The target is a zinc-binding dehydrogenase from Priestia: MQTILIHGGAGGVGGFGVQLAKNAGKIVFSTASAHNHEYVKSLGADYVIDYREENVVEKVLELTNGRGVAAVLDTVSAKNATDSLDMIAYRGHLAHIAGAPDYTKVKPFTKVISYHEVALNAAHYIDDMIAQADLAKMGDELLALVAEKKVAPMIERIISLKEVPSALEELSKRHVKGKIIAEIK

The starting design is a 64-residue minibinder: LRIYDVKIFKFGDFLLIFVRYKNDDGEDGSASLLFAPKDRRLVLSNDDDFAFDFALLAFFRRFR

Co-folded model of the target and the binder:
């Protein structure tokens, strides 16, 4: 049974990550503030660690008998991605979307870590048609999971089409958590 | 609010719409809009959030 840690399980990306990992049959670790632990567990997390009260790496190693987790998804920062290397097991994986870790921290041919950077904007900048088509296919798969109710969307509210301009104002000011859906009648 | 750039991509049975705009304070904004014509719905999110949802799906494809 493989273990995975999703940083920031109460966030938009992290919340989908927790659900997807649980649906794939993984043992799911996540990090979140204590007041979000019940919510993150409700998404499927088996263990939720309060990064403000505990050392995440030490706790993960304790819970995995020193081996660490098979994969980490970092959604937080380059520093957090770097720090996460200490809890990744032999031949483990680090996926990072909020900044590159220090790639020199783990000496080559020791832990044999695979690094996965994610840069969706790059496919548009270099006009890579194969990458753009693959992004479309991945989006179809995620939306199908939501439509089949296998993944719960994180919806803040539902609005009318007339309210879209004011919703865009809120989005530009970072006042929206989750997604807004406009219904077109 | 003033929209100054729009990019539209076909996305299966959906349209993915990226917009760039000036908000009422004159600051730049961007958003991803997913149009679901079958459901008659438009999903609005920050550009980064929607892009990260796709990145997450790619991650789980590879880590299977």
């Amino acid at each position: 049974m493989q273990t995975i840690l999703i940083h920031g399980g109460a966030g938009g990306v992290g919340g989908f990550g927790v659900q997807l990992a649980k649906n794939a049959g993984k043992i799911v670790f996540s990090t979140a503030s204590a007041h979000n632990h019940e919510y993150v567990k409700s998404l499927g997390a088996d263990y939720v660690i309060d990064y403000r009260e505990e050392n995440v790496v030490e706790k993960v190693l304790e819970l995995t008998n020193g081996r660490g987790v098979a994969a980490v998804l970092d959604t937080v920062s380059a520093k957090n991605a770097t720090d996460s290397l200490d809890m990744i097991a032999y031949r483990g994986h680090l996926a990072h979307i909020a900044g590159a870790p220090d790639y020199t921290k783990v000496k080559p041919f020791t832990k044999v870590i695979s690094y996965h950077e994610v840069a969706l904007n790059a496919a548009h900048y270099i006009d890579d048609m194969i990458a753009q088509a693959d992004l479309a296919k991945m989006g179809d798969e995620l939306l199908a999971l939501v439509a089949e109710k296998k993944v719960a969307p994180m919806i803040e509210r539902i609005i009318s089409l007339k309210e879209v301009p004011s919703a865009l104002e809120e989005l530009s000011k970072r006042h929206v958590k989750g997604k807004i859906i406009a219904e077109i009648k | 609010l003033r929209i100054y750039d729009v990019k539209i991509f076909k996305f299966g049975d959906f349209l993915l719409i990226f917009v760039r705009y000036k908000n009422d304070d004159g600051e730049d904004g961007s958003a991803s809009l997913l149009f679901a014509p079958k459901d008659r719905r438009l999903v609005l999110s920050n550009d980064d959030d929607f892009a990260f949802d796709f990145a997450l799906l790619a991650f789980f494809r590879r880590f299977r």

The site is a largely hydrophobic groove beside an exposed strand edge. The binder's helix lies in the groove, among target residues V13, F16, L20, V118, M138 and L142, with the target's K179 and E141 offering charged partners. The binder's fourth strand pairs with the target backbone at I180, A182 and I184, while its first two strands reach the target helices around L135 and L168. Nothing here is measured: structures and outcomes alike are predictions. Each round edits the best design so far, the template.

## Round 1: positions 21 and 35

The variant with Y to Q at position 21 and F to E at position 35 is predicted to bind worse. In the template, Y21 packs against and hydrogen-bonds to the target's L168 and S172, and F35 covers its I184. Losing these aromatic surfaces may be the cost, but the variant cannot be placed reliably.

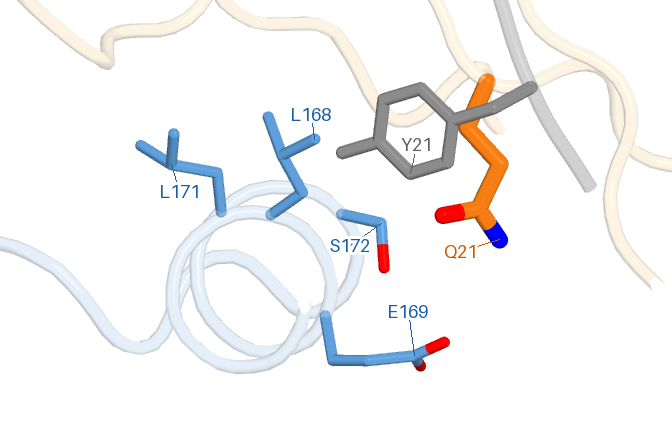
Y to Q at position 21, overlaid on the earlier pose near target L168 and S172, with the old side chain gray, the new one orange and target residues blue. Dashes in these pictures mark polar contacts in a single prediction; the discussion ignores those that don't recur across predictions.

## Round 2: positions 61 and 62

The model suggests that R to K at position 61 with R to D at position 62 leaves affinity about where it was. Lysine keeps the salt bridge to target E141, and the binder's R62 only grazes target H116, so there seems little to lose. The template stays.

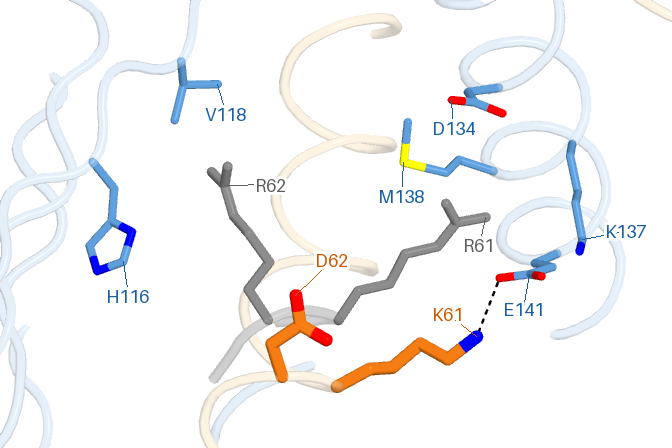
R to K at position 61 and R to D at position 62, with target H116, D134 and E141.

## Round 3: positions 52 and 61

With F to V at position 52 and R to G at position 61, modelled binding seems about as strong as the template's. Valine still reaches the target's V13 and I97 and adds V118. Glycine gives up the bridge to target E141, which is either dispensable or compensated. Neither edit is kept.

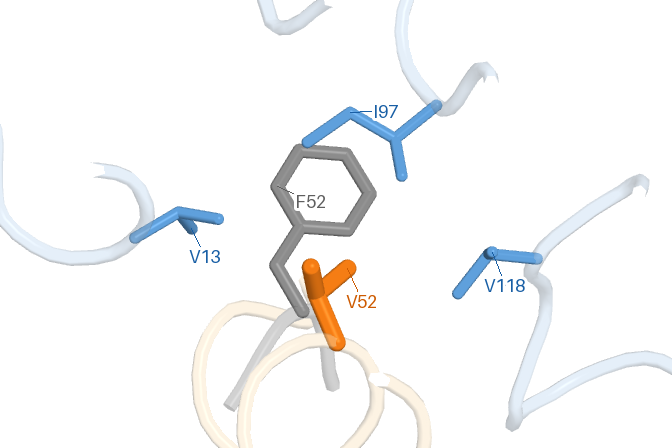
F to V at position 52, with target V13, I97 and V118.

## Round 4: positions 1 and 45

Here the edits are L to Y at position 1 and S to K at position 45, and predicted binding is weaker than the template's. The binder's L1 rests on target P165, L168 and E169, and its S45 lies near target K179. A bulkier ring or neighbouring positive charges could be responsible, but with no dependable pose this is conjecture.

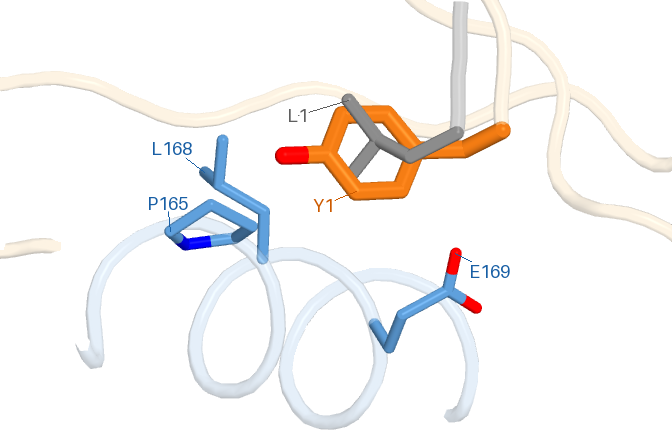
L to Y at position 1, overlaid on the earlier pose beside target P165, L168 and E169.

## Round 5: position 11

The variant with F to L at position 11 is expected to bind better. On the binder's first strand, phenylalanine spans the target's L135, A136, G139 and L143, whereas leucine touches only L135 and A136. The smaller side chain may sit more comfortably against this helix, though the contacts alone do not explain the gain. This becomes the template.

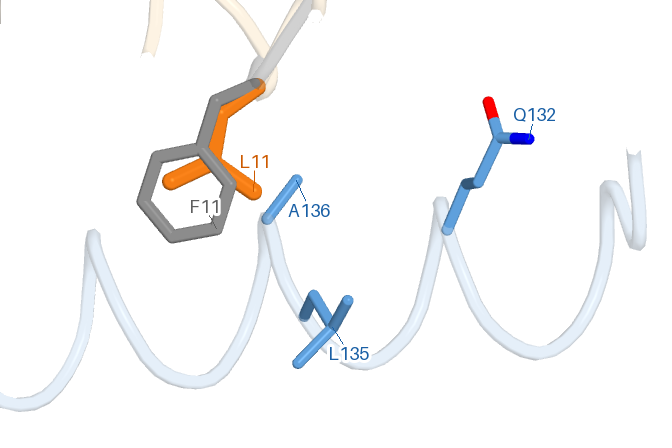
F to L at position 11, with the old binder overlaid on the new pose near target Q132, L135 and A136.

## Round 6: positions 40 and 53

The model suggests that R to K at position 40 with D to E at position 53 raises affinity. Lysine preserves the backbone pairing with target I184. The starting design's salt bridge from D53 to target K179 is absent in the template; the longer glutamate restores it, and the binder's S45 gains a hydrogen bond to the same lysine. That is a plausible benefit, although the edits are not tested apart. Both carry forward.

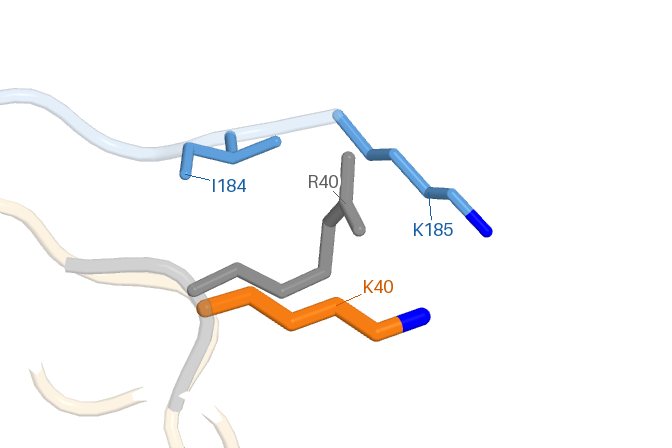
R to K at position 40, beside target I184 and K185.

## Round 7: position 63

With F to S at position 63, modelled binding seems weaker than the template's. At the end of the binder's helix, F63 lies against the target's H93 and H116, and its backbone hydrogen-bonds to target K26. Serine merely brushes K26, which suggests that this spot needs a larger, nonpolar side chain.

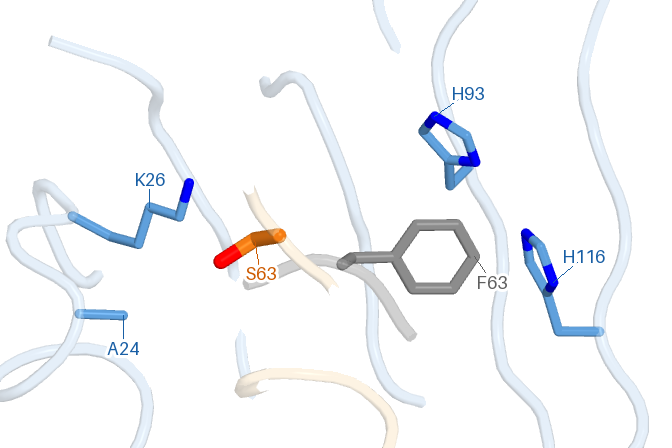
F to S at position 63, with target K26, H93 and H116.

## Round 8: positions 9 and 54

Next comes F to H at both positions 9 and 54, and predicted binding is weaker. H9 trades packing on target I126 for packing and a hydrogen bond with target H124. H54 keeps target G139, hydrogen-bonds to its backbone, and adds L135 and M138. These new contacts may not repay the cost of taking polar rings out of water.

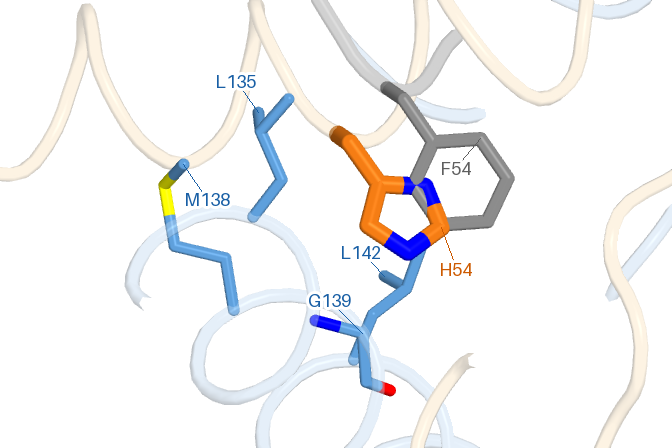
F to H at position 54, among target L135, M138, G139 and L142.

## Round 9: positions 46 and 63

The variant with N to K at position 46 and F to I at position 63 is predicted to bind better. Lysine loses the asparagine's hydrogen bond to target V176 and hardly reaches L171. Isoleucine retains only target H93 but, unlike serine, stays nonpolar. Elsewhere the binder's L1, N23 and L56 gain contacts with target E169, K173 and V118, respectively. The local changes do not explain the gain. Both edits join the template.

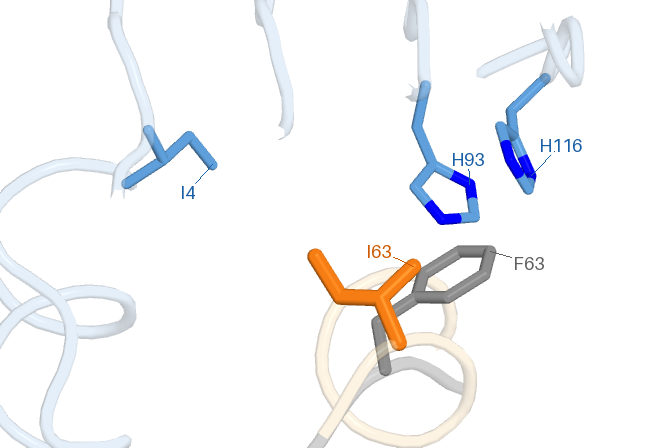
F to I at position 63, with target I4, H93 and H116.

## Round 10: positions 44 and 50

The model suggests that L to K at position 44 with F to I at position 50 leaves affinity far lower. L44 pairs with the backbone of target I180 and nestles among its V164, L168 and L171, while F50 leans on target K179. No convincing pose emerges for the variant. A charge in that hydrophobic pocket is the natural suspect, though the lost ring may contribute.

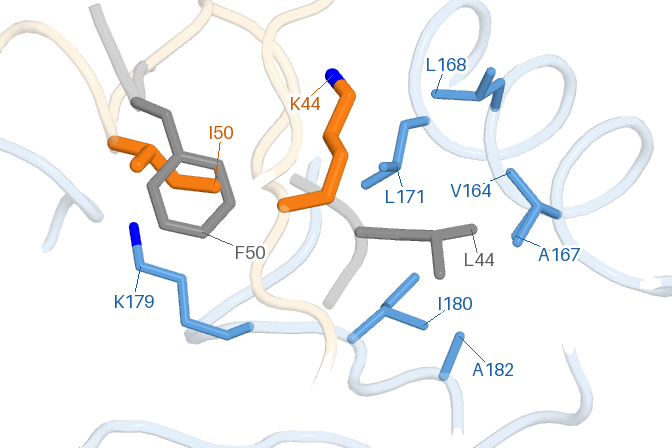
L to K at position 44 and F to I at position 50, with target V164, L168, L171, K179 and I180.

## Round 11: positions 7 and 12

With K to Y at position 7 and G to Y at position 12, computed binding appears weaker. Both positions go from little or no contact to real packing, Y7 on the target's A122, A123 and I126, and Y12 on its A136 and D140. That does not account for a decline; perhaps the binder's loop needs the flexibility of glycine.

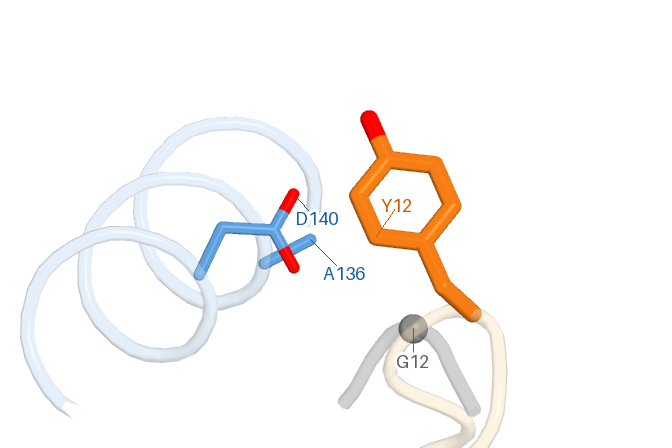
G to Y at position 12, beside target A136 and D140.

## Round 12: positions 11 and 51

This round pairs L to K at position 11 with A to P at position 51, and predicted binding is far weaker. Lysine loses target L135, while proline still touches target L120. The binder's L44 also slips from target L168 and L171. A charge on a nonpolar patch, a proline distorting the helix, or both could cause this wider disturbance.

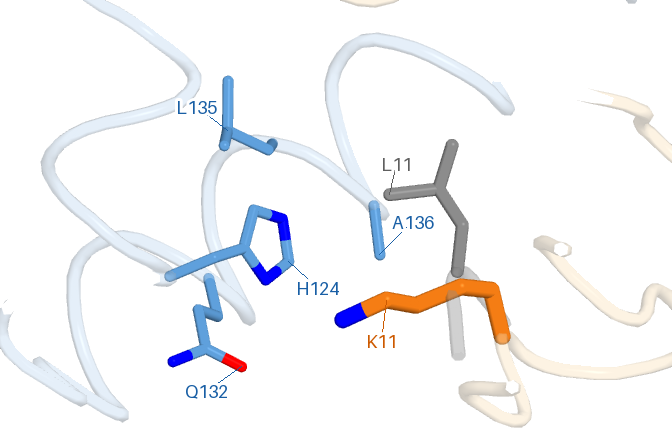
L to K at position 11, with target H124, Q132, L135 and A136.

## Round 13: positions 52 and 55

The variant with F to V at position 52 and A to V at position 55 is expected to bind worse. V52 keeps target V13 but loses I97, and V55 exchanges target A119 for L120 and M138. Since valine at 52 is tolerated in round 3, crowding at 55 seems likelier, although the background differs.

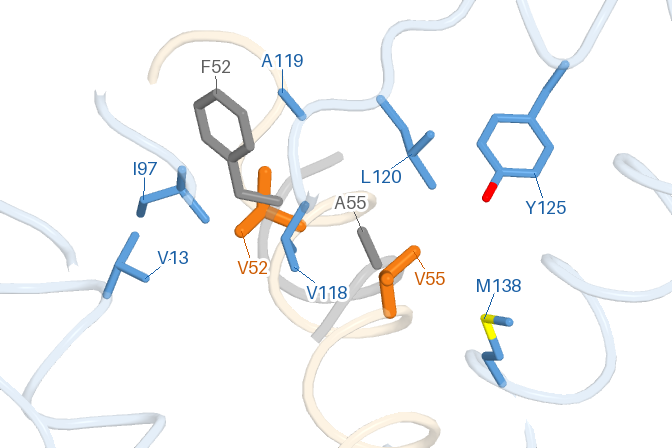
F to V at position 52 and A to V at position 55, with target V13, I97, V118, L120 and M138.

## Round 14: positions 57 and 58

The model suggests that L to F at position 57 with A to E at position 58 leaves affinity higher. Phenylalanine keeps the leucine's contacts with target L20, M138 and L142 and extends to E141 and L145. Glutamate loses the alanine's contact with target M138 and sits near the like-charged target D134. Fuller packing may outweigh that repulsion, but neither edit is tested alone. Both enter the template.

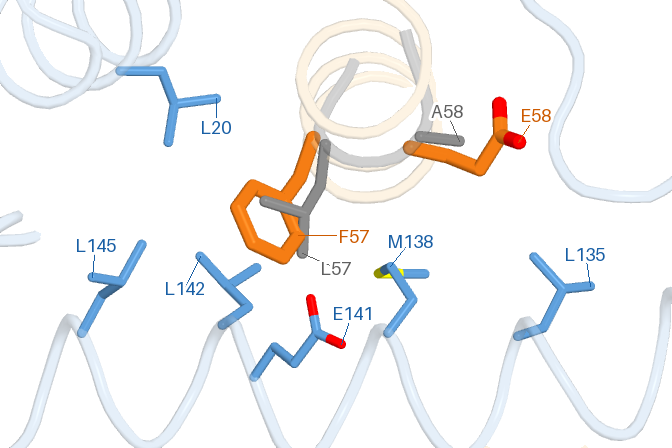
L to F at position 57 and A to E at position 58, with target L20, M138, E141, L142 and L145.

## Round 15: positions 45 and 50

With S to A at position 45 and F to L at position 50, modelled binding seems about as strong as before. Alanine drops the hydrogen bond to target K179, while leucine takes over the ring's packing against that lysine. Neither the hydroxyl nor the ring looks essential, and the template is unchanged.

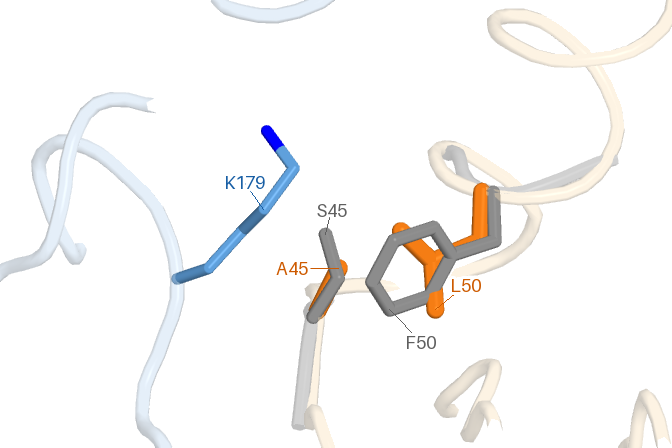
S to A at position 45 and F to L at position 50, around target K179.

## Round 16: positions 42 and 53

Here the edits are L to A at position 42 and E to L at position 53, and predicted binding is far weaker. Alanine keeps the backbone pairing with target A182, but the nearby binder residues V43 and L44 lose packing. L53 retains target F16 and loses V13 and the bridge to K179. The binder's D49 picks up that lysine, apparently without making good the damage. Either edit could be responsible.

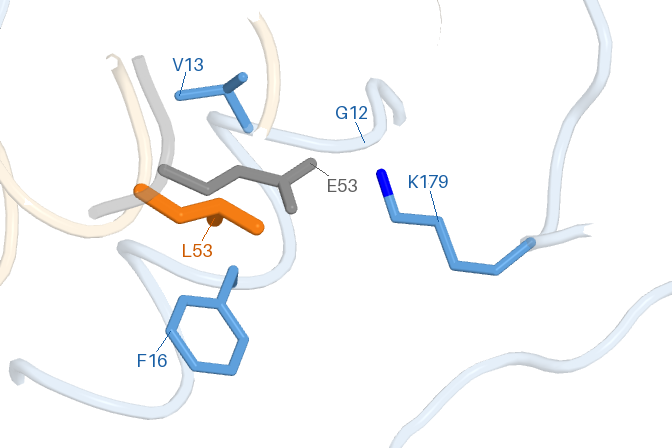
E to L at position 53, with target G12, V13, F16 and K179.

## Round 17: positions 45 and 49

The variant with S to A at position 45 and D to E at position 49 is predicted to bind about equally well. The hydrogen bond to target K179 goes again, while residue 49 leaves target V13 to form a salt bridge with K179. With the binder's E53 already there, another acid may add little. The template stays.

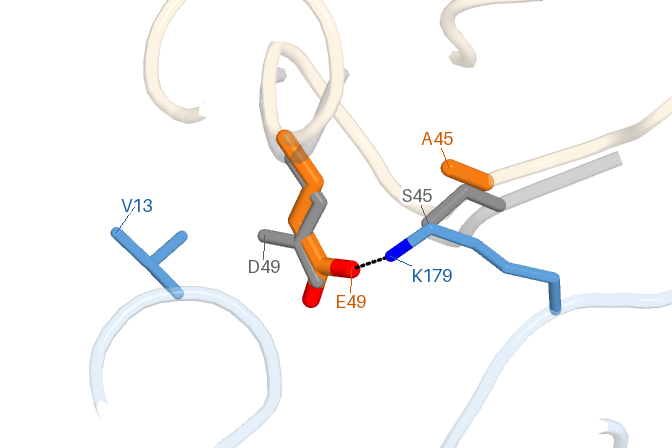
S to A at position 45 and D to E at position 49, with target V13 and K179.

## Round 18: positions 57 and 60

The model suggests that F to L at position 57 with F to E at position 60 lowers affinity. Leucine withdraws from the target's E141, L142 and L145. Glutamate loses target I4 and A21 and puts a charge against its L20 and A24. Both edits reduce nonpolar packing in the groove, which probably explains the decline.

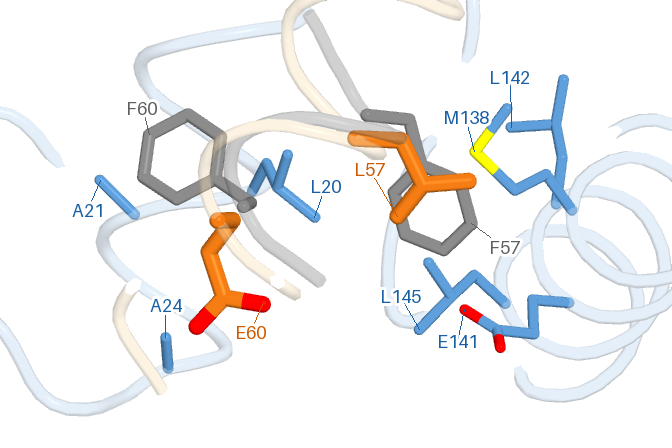
F to L at position 57 and F to E at position 60, with target L20, A21, A24, M138 and L142.

## The resulting design

The best design overall is the template from round 14: LRIYDVKIFKLGDFLLIFVRYKNDDGEDGSASLLFAPKDKRLVLSKDDDFAFEFALFEFFRRIR

It carries F to L at position 11, R to K at 40, N to K at 46, D to E at 53, L to F at 57, A to E at 58 and F to I at 63. Its predicted binding is far better than the starting design's, and its interface is modelled with confidence.

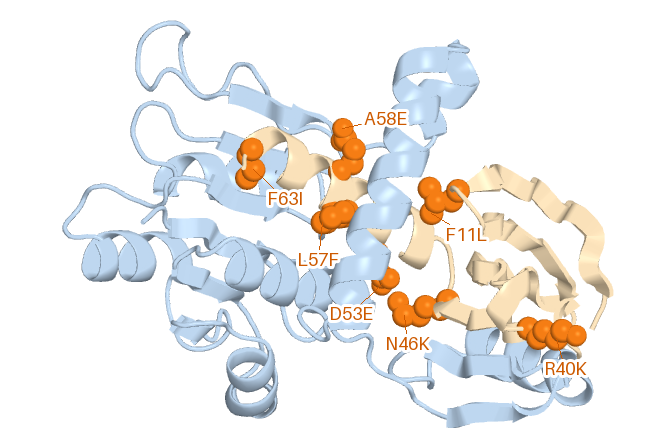
The whole final complex, with the target pale blue, the binder pale orange and side chains that differ from the start as orange spheres.

## What this target wants

The predictions favor a binder that pairs a strand with the target's exposed edge, through binder positions 40, 42 and 44, and fills the groove with a nonpolar helix face. On the strand, they favor leucine at 44, against target L168 and L171. On the helix, they favor phenylalanine at 54, 57 and 60, a small residue at 55, and glutamate at 53 to reach target K179. Most of these preferences are inferred from paired edits. Single edits support leucine over phenylalanine at 11 and a nonpolar side chain over serine at 63.

Binder positions 49, 50, 61 and 62 appear more forgiving, as does 45 when it stays small. The predictions argue against charged or polar groups on the hydrophobic patches, proline within the helix, and bulk added at 7 and 12, where more contact comes with weaker modelled binding.